# Fitting a nanobody to an aphid MADF domain

The surface our nanobody covers is built from helices and their neighboring loops, with aromatic and aliphatic side chains lying among charged groups and exposed backbone. It belongs to a MADF domain-containing protein from Aphididae. Every structure and binding outcome here is computed, and none is measured.

Target sequence: MKFIHLYEIHEVLWNTIVPEYKNKHARQIALEKICNEMAIENFGVNEAKAKINNMRSAYCQEVKKLIASKHSETGTDSIYKPTVPWFNLMDSFPKSHVI

Starting nanobody: QVQLVESGGGLVQAGGSLRLSCAASGSGSVPGRAGWYRQAPGKQRELVATITVTGSTDYADSVKGRFTISRDNAKNTVYLQMNSLKPEDTAVYYCRHYAWSPRGMAGYWGQGTQVTVSS

Each variant is built on, and compared with, the best design so far, which we call the parent sequence.

## 1. W100Y

We begin in the binder's CDR3 with W100Y, which is predicted to be deleterious. Tryptophan rests against target W14, Y59, M90 and F93. Tyrosine retains only the Y59 packing, while adding a hydrogen bond to the M90 backbone. In this setting, that bond apparently cannot repay the lost hydrophobic contact, and we keep the starting design.

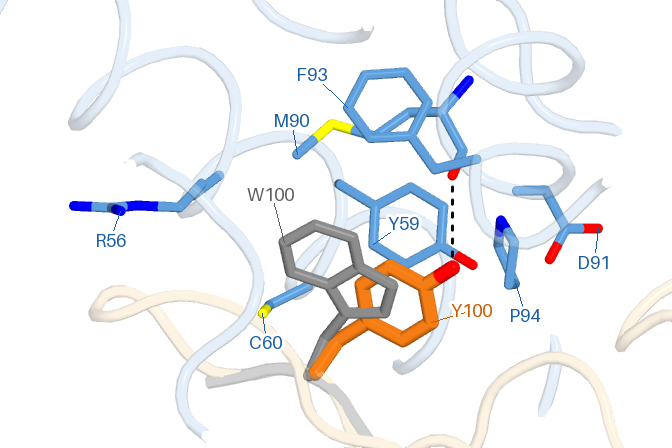
W100Y, with the old side chain gray, the new one orange, and target residues including Y59, M90 and F93 blue. Each close-up shows one of several predicted models, with close polar atoms joined by dashes; some don't hold up in repeat predictions, and the text doesn't count them.

## 2. T52P, S101R, P102F, G104S

Combining T52P in CDR2 with S101R, P102F and G104S in CDR3 gives a large predicted loss. In the parent sequence, T52 hydrogen-bonds to target D91 and the P102 backbone to target R56, while S101 and G104 only graze the surface. The variant has no reliable placement. Proline removes a bonding hydroxyl and the larger residues may crowd CDR3, but we cannot separate these effects.

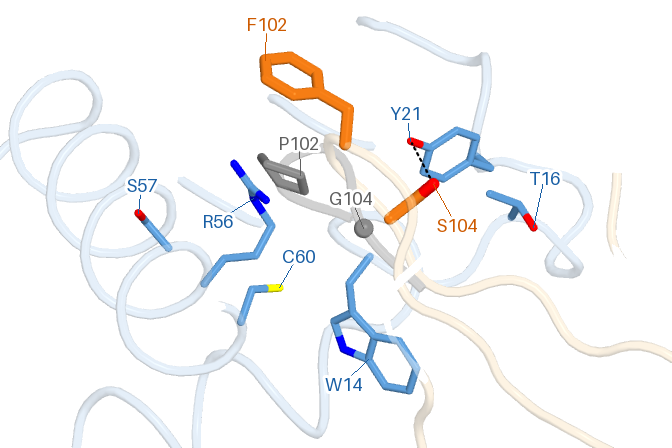
G104S and P102F near target W14, T16, R56 and S57.

## 3. W100F

With W100F in CDR3, predicted affinity decreases. Tryptophan's contacts with target W14, Y59, M90 and F93 give way to an uncertain binding geometry. Phenylalanine is smaller and has no hydrogen-bond donor on its ring, so aromatic character alone seems insufficient here.

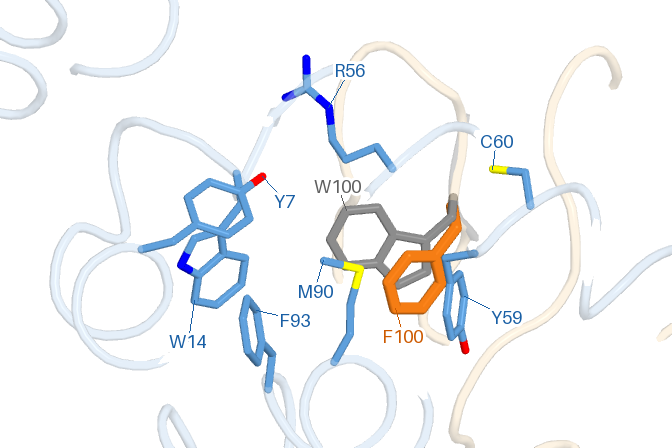
W100F among target W14, Y59, M90 and F93.

## 4. R33Q, Y98P, G104E, M105L

Next come R33Q in CDR1 and Y98P, G104E and M105L in CDR3, and the modelled interface deteriorates sharply. Originally, R33 bonds to the backbone of target S92 and P94, Y98 leans on target P94, and M105 nestles against target W14, F93 and P94. No dependable complex emerges, perhaps because several supports around one target segment change together.

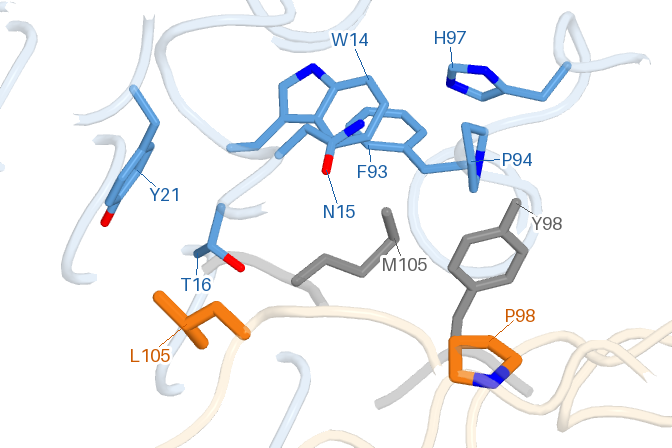
M105L and Y98P, laid onto the parent's pose, beside target W14, F93 and P94.

## 5. G32D, R33L, Y98G, G107N

G32D and R33L in CDR1, with Y98G and G107N in CDR3, are predicted to be strongly deleterious. Leucine cannot reproduce arginine's bonds to the target backbone, and glycine leaves no ring to cover target P94. The two original glycines, which brush target Y59 and I17, also acquire side chains. With the binder's position unresolved, the responsible mutation remains unknown.

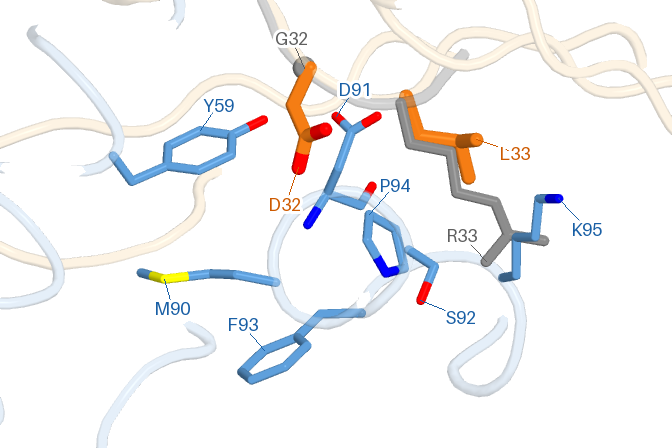
R33L and G32D near target Y59, S92 and P94.

## 6. R33H

R33H alone, in CDR1, is predicted to be neutral. Histidine rests on target P94 in place of arginine's bonds to the S92 and P94 backbone, and binder M105 loses touch with target F93. Those hydrogen bonds therefore look dispensable here. Without a gain, however, R33 stays.

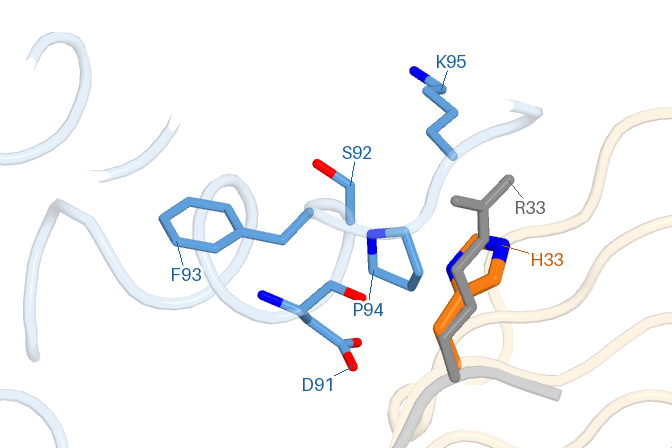
R33H beside target S92, F93 and P94.

## 7. V30I, V53L, M105L, A106P

When we combine V30I in CDR1, V53L in CDR2, and M105L and A106P in CDR3, the modelled interaction gets much weaker. The parent's valines both meet target V63, while M105 pairs its backbone with target W14 and T16. The variant finds no clear orientation. Altered hydrophobic shapes could be responsible, as could a proline constraining the backbone next to M105.

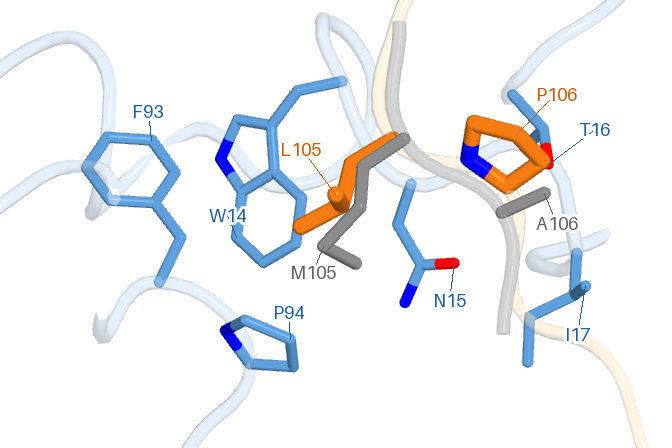
M105L and A106P near target W14, T16, I17 and F93.

## 8. R103D

R103D reverses a charge in CDR3 and leaves predicted affinity essentially unchanged. Both residues bond to target Y21 and R56 through their own backbone, which probably explains the tolerance. Elsewhere, binder T52 loses its bond to target D91, and binder M105 its contact with target F93. We retain R103.

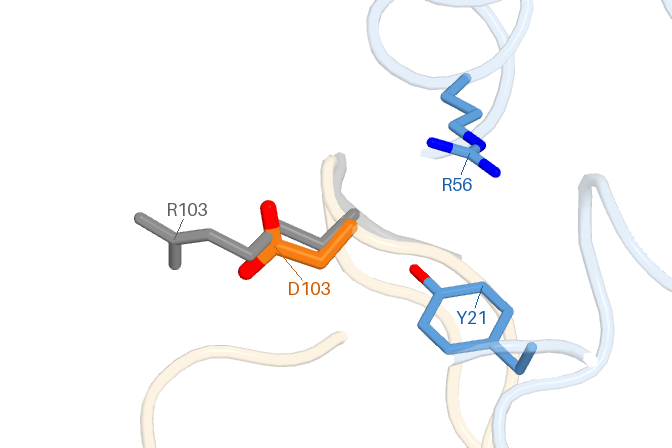
R103D beside target Y21 and R56.

## 9. P102L

One position earlier in CDR3, P102L is predicted to be beneficial. Leucine preserves the backbone hydrogen bond to target R56 and also lies against target S57. Its longer side chain plausibly covers more of that helix without disturbing the loop's anchoring. P102L enters the parent sequence.

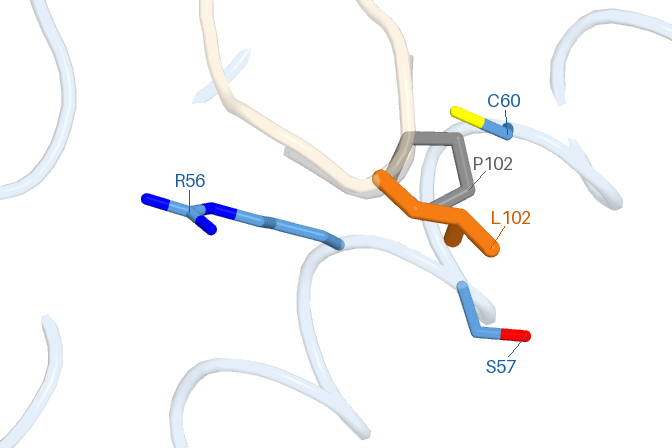
P102L near target R56, S57 and C60.

## 10. P31F

With P31F in CDR1, the modelled interface improves. Local contacts do not explain this: proline sits against target V63 and I67, whereas phenylalanine only skims V63.

The benefit may be indirect. Binder V30 now reaches target Y59, and binder R33 bonds to target S96. Binder V53 exchanges its contacts with target V63 and D91 for L66. We carry P31F forward.

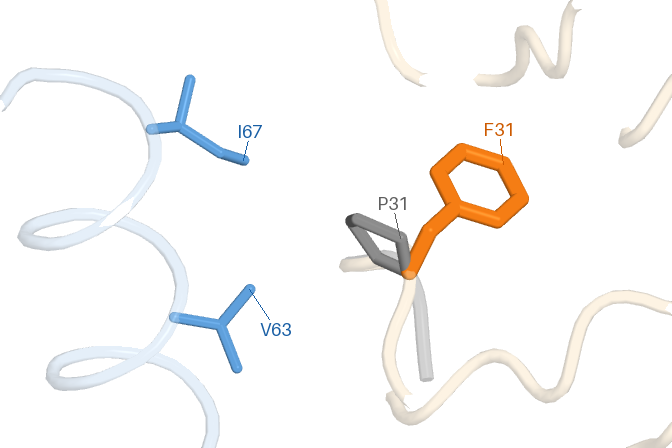
P31F near target V63 and I67.

## 11. W100Y

On this updated parent sequence, W100Y brings a large predicted loss. Tyrosine contacts target Y59 and D91 and bonds to the M90 and D91 backbone, but gives up tryptophan's packing with W14, M90 and F93. Binder R33 also loses its bonds to target P94 and S96, and binder V30 leaves target Y59. The new contacts apparently fail to compensate, so W100 stays.

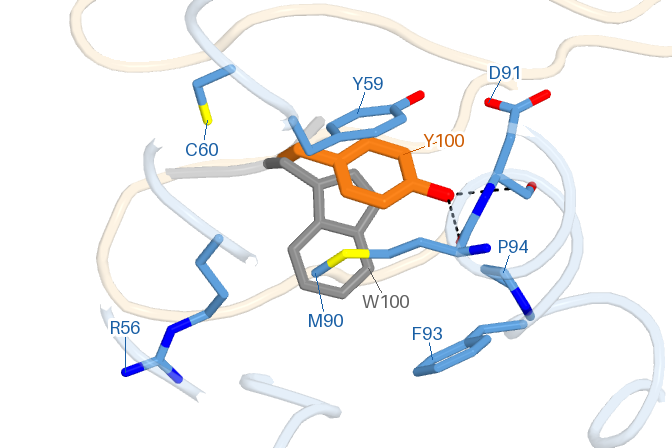
W100Y among target Y59, M90, D91 and F93.

## 12. S29L, V53L, Y98Q, W100Y

Now we combine S29L in CDR1, V53L in CDR2, and Y98Q and W100Y in CDR3, and predicted affinity increases. The binder shifts on the target. Y100 bonds to the backbone of target M90 and D91, as in variant 11, but now packs against M90 and P94 as well as Y59 and D91. Q98 keeps the contact with target P94 and adds a bond to the D91 backbone.

Binder L53 retains target L66 and trades F87 for V63, while position 29 still makes no lasting contact. Binder R33 forms a salt bridge with target D91, although it approaches the positively charged K95 and loses its bonds to P94 and S96.

Since W100Y alone is a predicted loss, its companions matter. Perhaps the slimmer Q98 lets tyrosine settle differently, but no variant isolates that. All four mutations join the parent sequence.

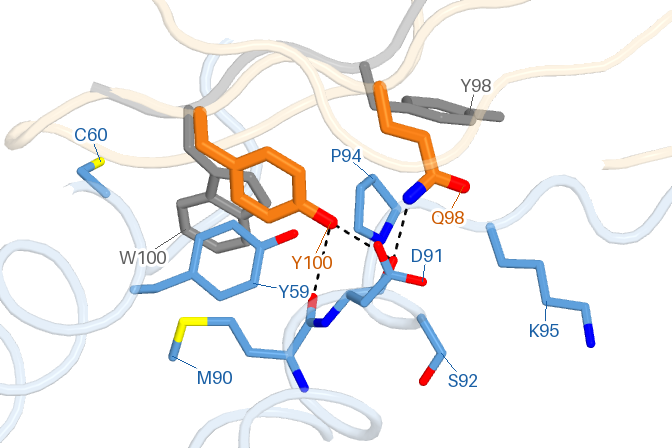
W100Y and Y98Q near target Y59, M90, D91 and P94.

## 13. Y100W

Restoring tryptophan with Y100W makes the modelled interaction much weaker. It packs against target R56, Y59, M90 and F93, but tyrosine's bonds to the target backbone disappear, as does the salt bridge from binder R33 to target D91. The preferred ring thus seems to depend on its surroundings, with the hydroxyl here supporting a polar network. We keep Y100.

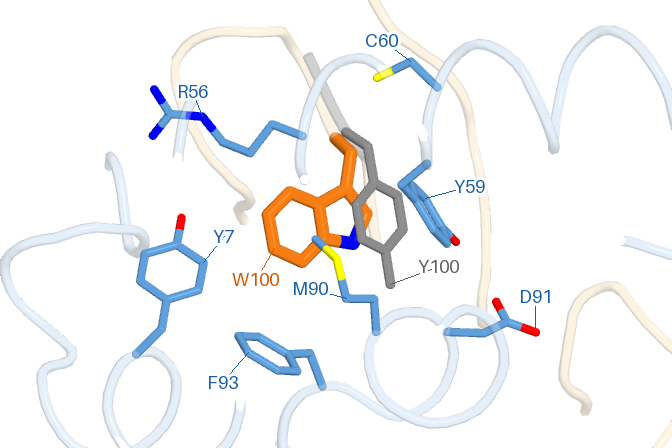
Y100W among target R56, Y59, M90 and D91.

## 14. V30F, R96Q, G104Q, Y108I

For V30F in CDR1 with R96Q, G104Q and Y108I in CDR3, predicted affinity decreases steeply. In the parent sequence, V30 fits against target C60, V63 and K64, R96 bonds to the target P94 backbone, and Y108 covers target I17. The variant cannot be placed reliably. Phenylalanine may be too bulky against the helix, though the CDR3 mutations could equally be responsible.

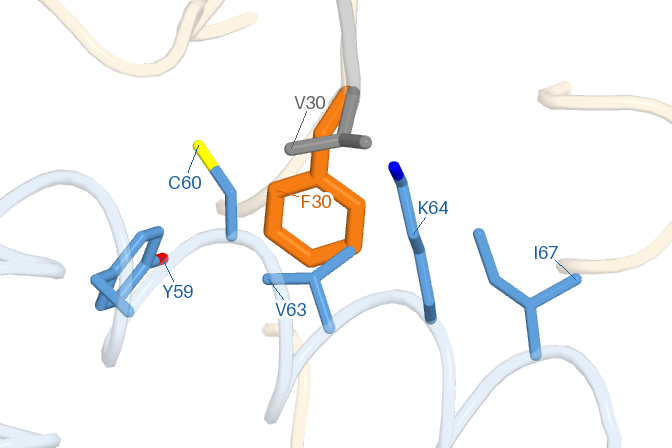
V30F, laid onto the parent's pose, beside target C60, V63 and K64.

## 15. F31Y, Y100F, M105L, A106P

F31Y in CDR1, together with Y100F, M105L and A106P in CDR3, produces a large predicted loss. Y100F deletes the hydroxyl that can bond to the backbone of target M90 and D91, while M105L and A106P alter the stretch lying against target W14 and I17. Either could matter, but there is no trustworthy geometry to inspect.

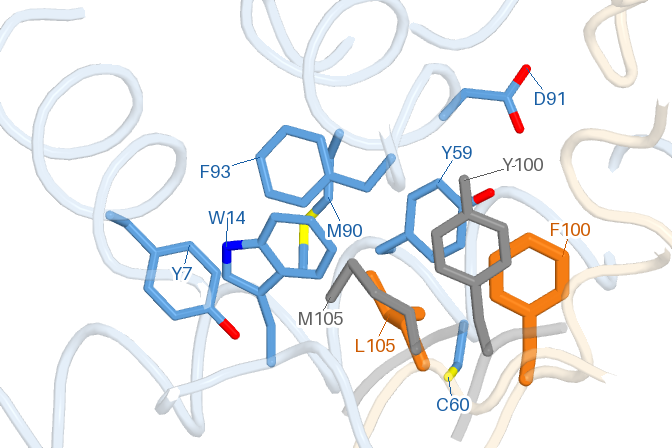
M105L and Y100F near target W14, Y59, M90 and D91.

## 16. V30I, T54V, G104D, A106P

With V30I in CDR1, T54V in CDR2, and G104D and A106P in CDR3, the modelled interface deteriorates severely. The parent's V30, T54 and A106 touch target V63, L66 and I17, respectively, and their replacements have no settled contacts. Every variant that replaces G104 fares badly, hinting that the loop needs glycine's small size or flexibility, although that position never changes alone.

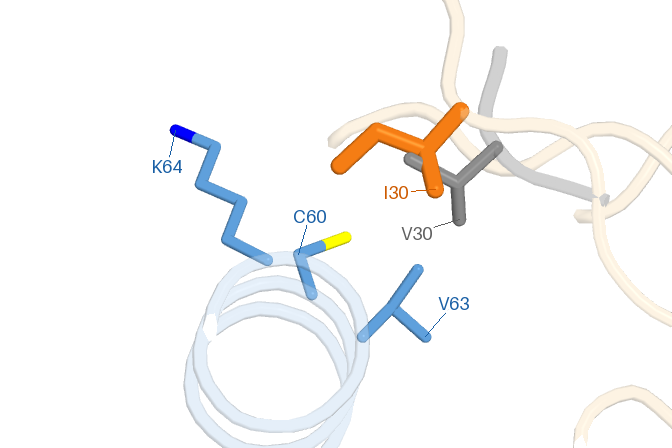
V30I beside target C60, V63 and K64.

## 17. M105L

By itself, M105L in CDR3 is predicted to be strongly deleterious. Methionine reaches among target W14, R56, M90, F93 and P94, while its backbone pairs with W14 and T16. Leucine leaves no well-defined complex, suggesting that a branched side chain cannot follow methionine's flexible path. This may contribute to variants 4, 7 and 15 too. M105 stays.

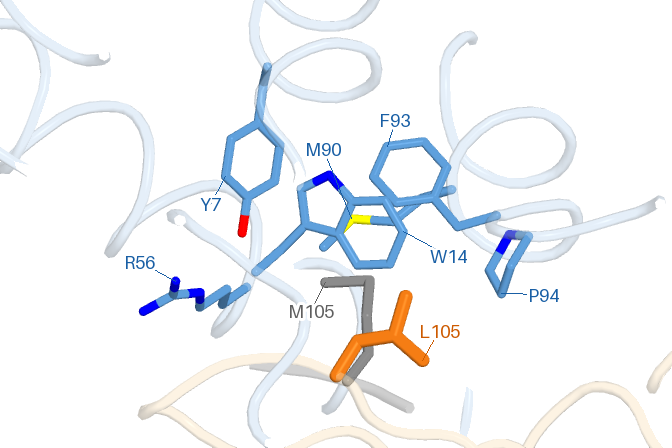
M105L among target W14, R56, M90, F93 and P94.

## 18. T54N

In CDR2, T54N makes the modelled interaction far weaker. Threonine rests against target L66, whereas asparagine only grazes L66 and K70. Threonine's methyl group probably suits that hydrophobic neighbor better than an amide does, though this small contact change hardly explains so large an effect. We keep T54.

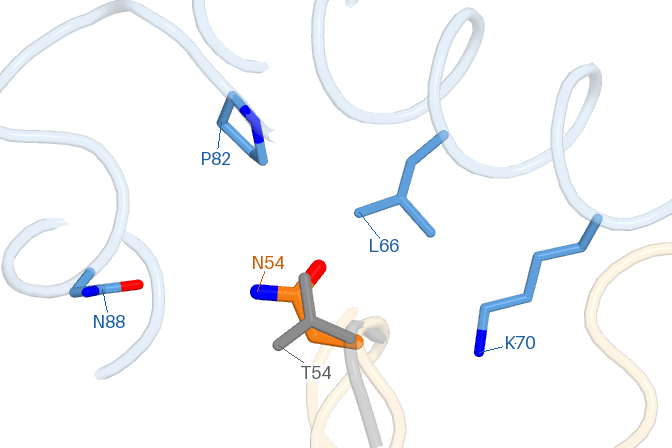
T54N near target L66 and K70.

## What this target wants from a binder

The best design overall is variant 12, carrying S29L, P31F, V53L, Y98Q, W100Y and P102L. It has a well-defined modelled interface and a large predicted gain over the start.

Final nanobody: QVQLVESGGGLVQAGGSLRLSCAASGSGLVFGRAGWYRQAPGKQRELVATITLTGSTDYADSVKGRFTISRDNAKNTVYLQMNSLKPEDTAVYYCRHQAYSLRGMAGYWGQGTQVTVSS

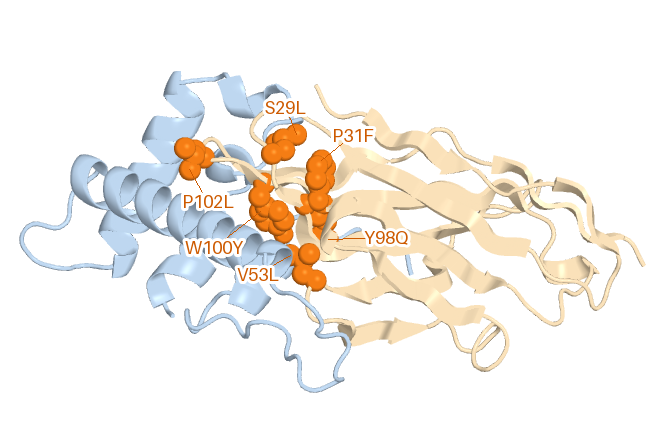
The whole final complex, with the target pale blue, the binder pale orange, and side chains that differ from the start as orange spheres.

The predictions favor an interface centered on CDR3. They call for flexible methionine at binder position 105, against target W14, M90 and F93, and leucine at 102, against target S57. Position 103 bonds through its backbone and tolerates either charge. At 100, tyrosine bonded to the target backbone is preferred in the company of L29, L53 and Q98, while tryptophan is preferred without that set.

Around this core, the favored design places binder V30, L53 and T54 against the helix bearing target V63 and L66, and directs the polar R33, R96 and Q98 toward target D91 and P94. Binder F31 appears to help indirectly. Binder A106 and Y108 cover target I17, and framework residues hold the target's tail at S96, V98 and I99.

The predictions disfavor leucine at 105, asparagine at 54, and exchanging the ring at 100 without regard to its neighbors. Replacing G104 or putting proline at 106 also looks risky, though that evidence comes only from combined mutations.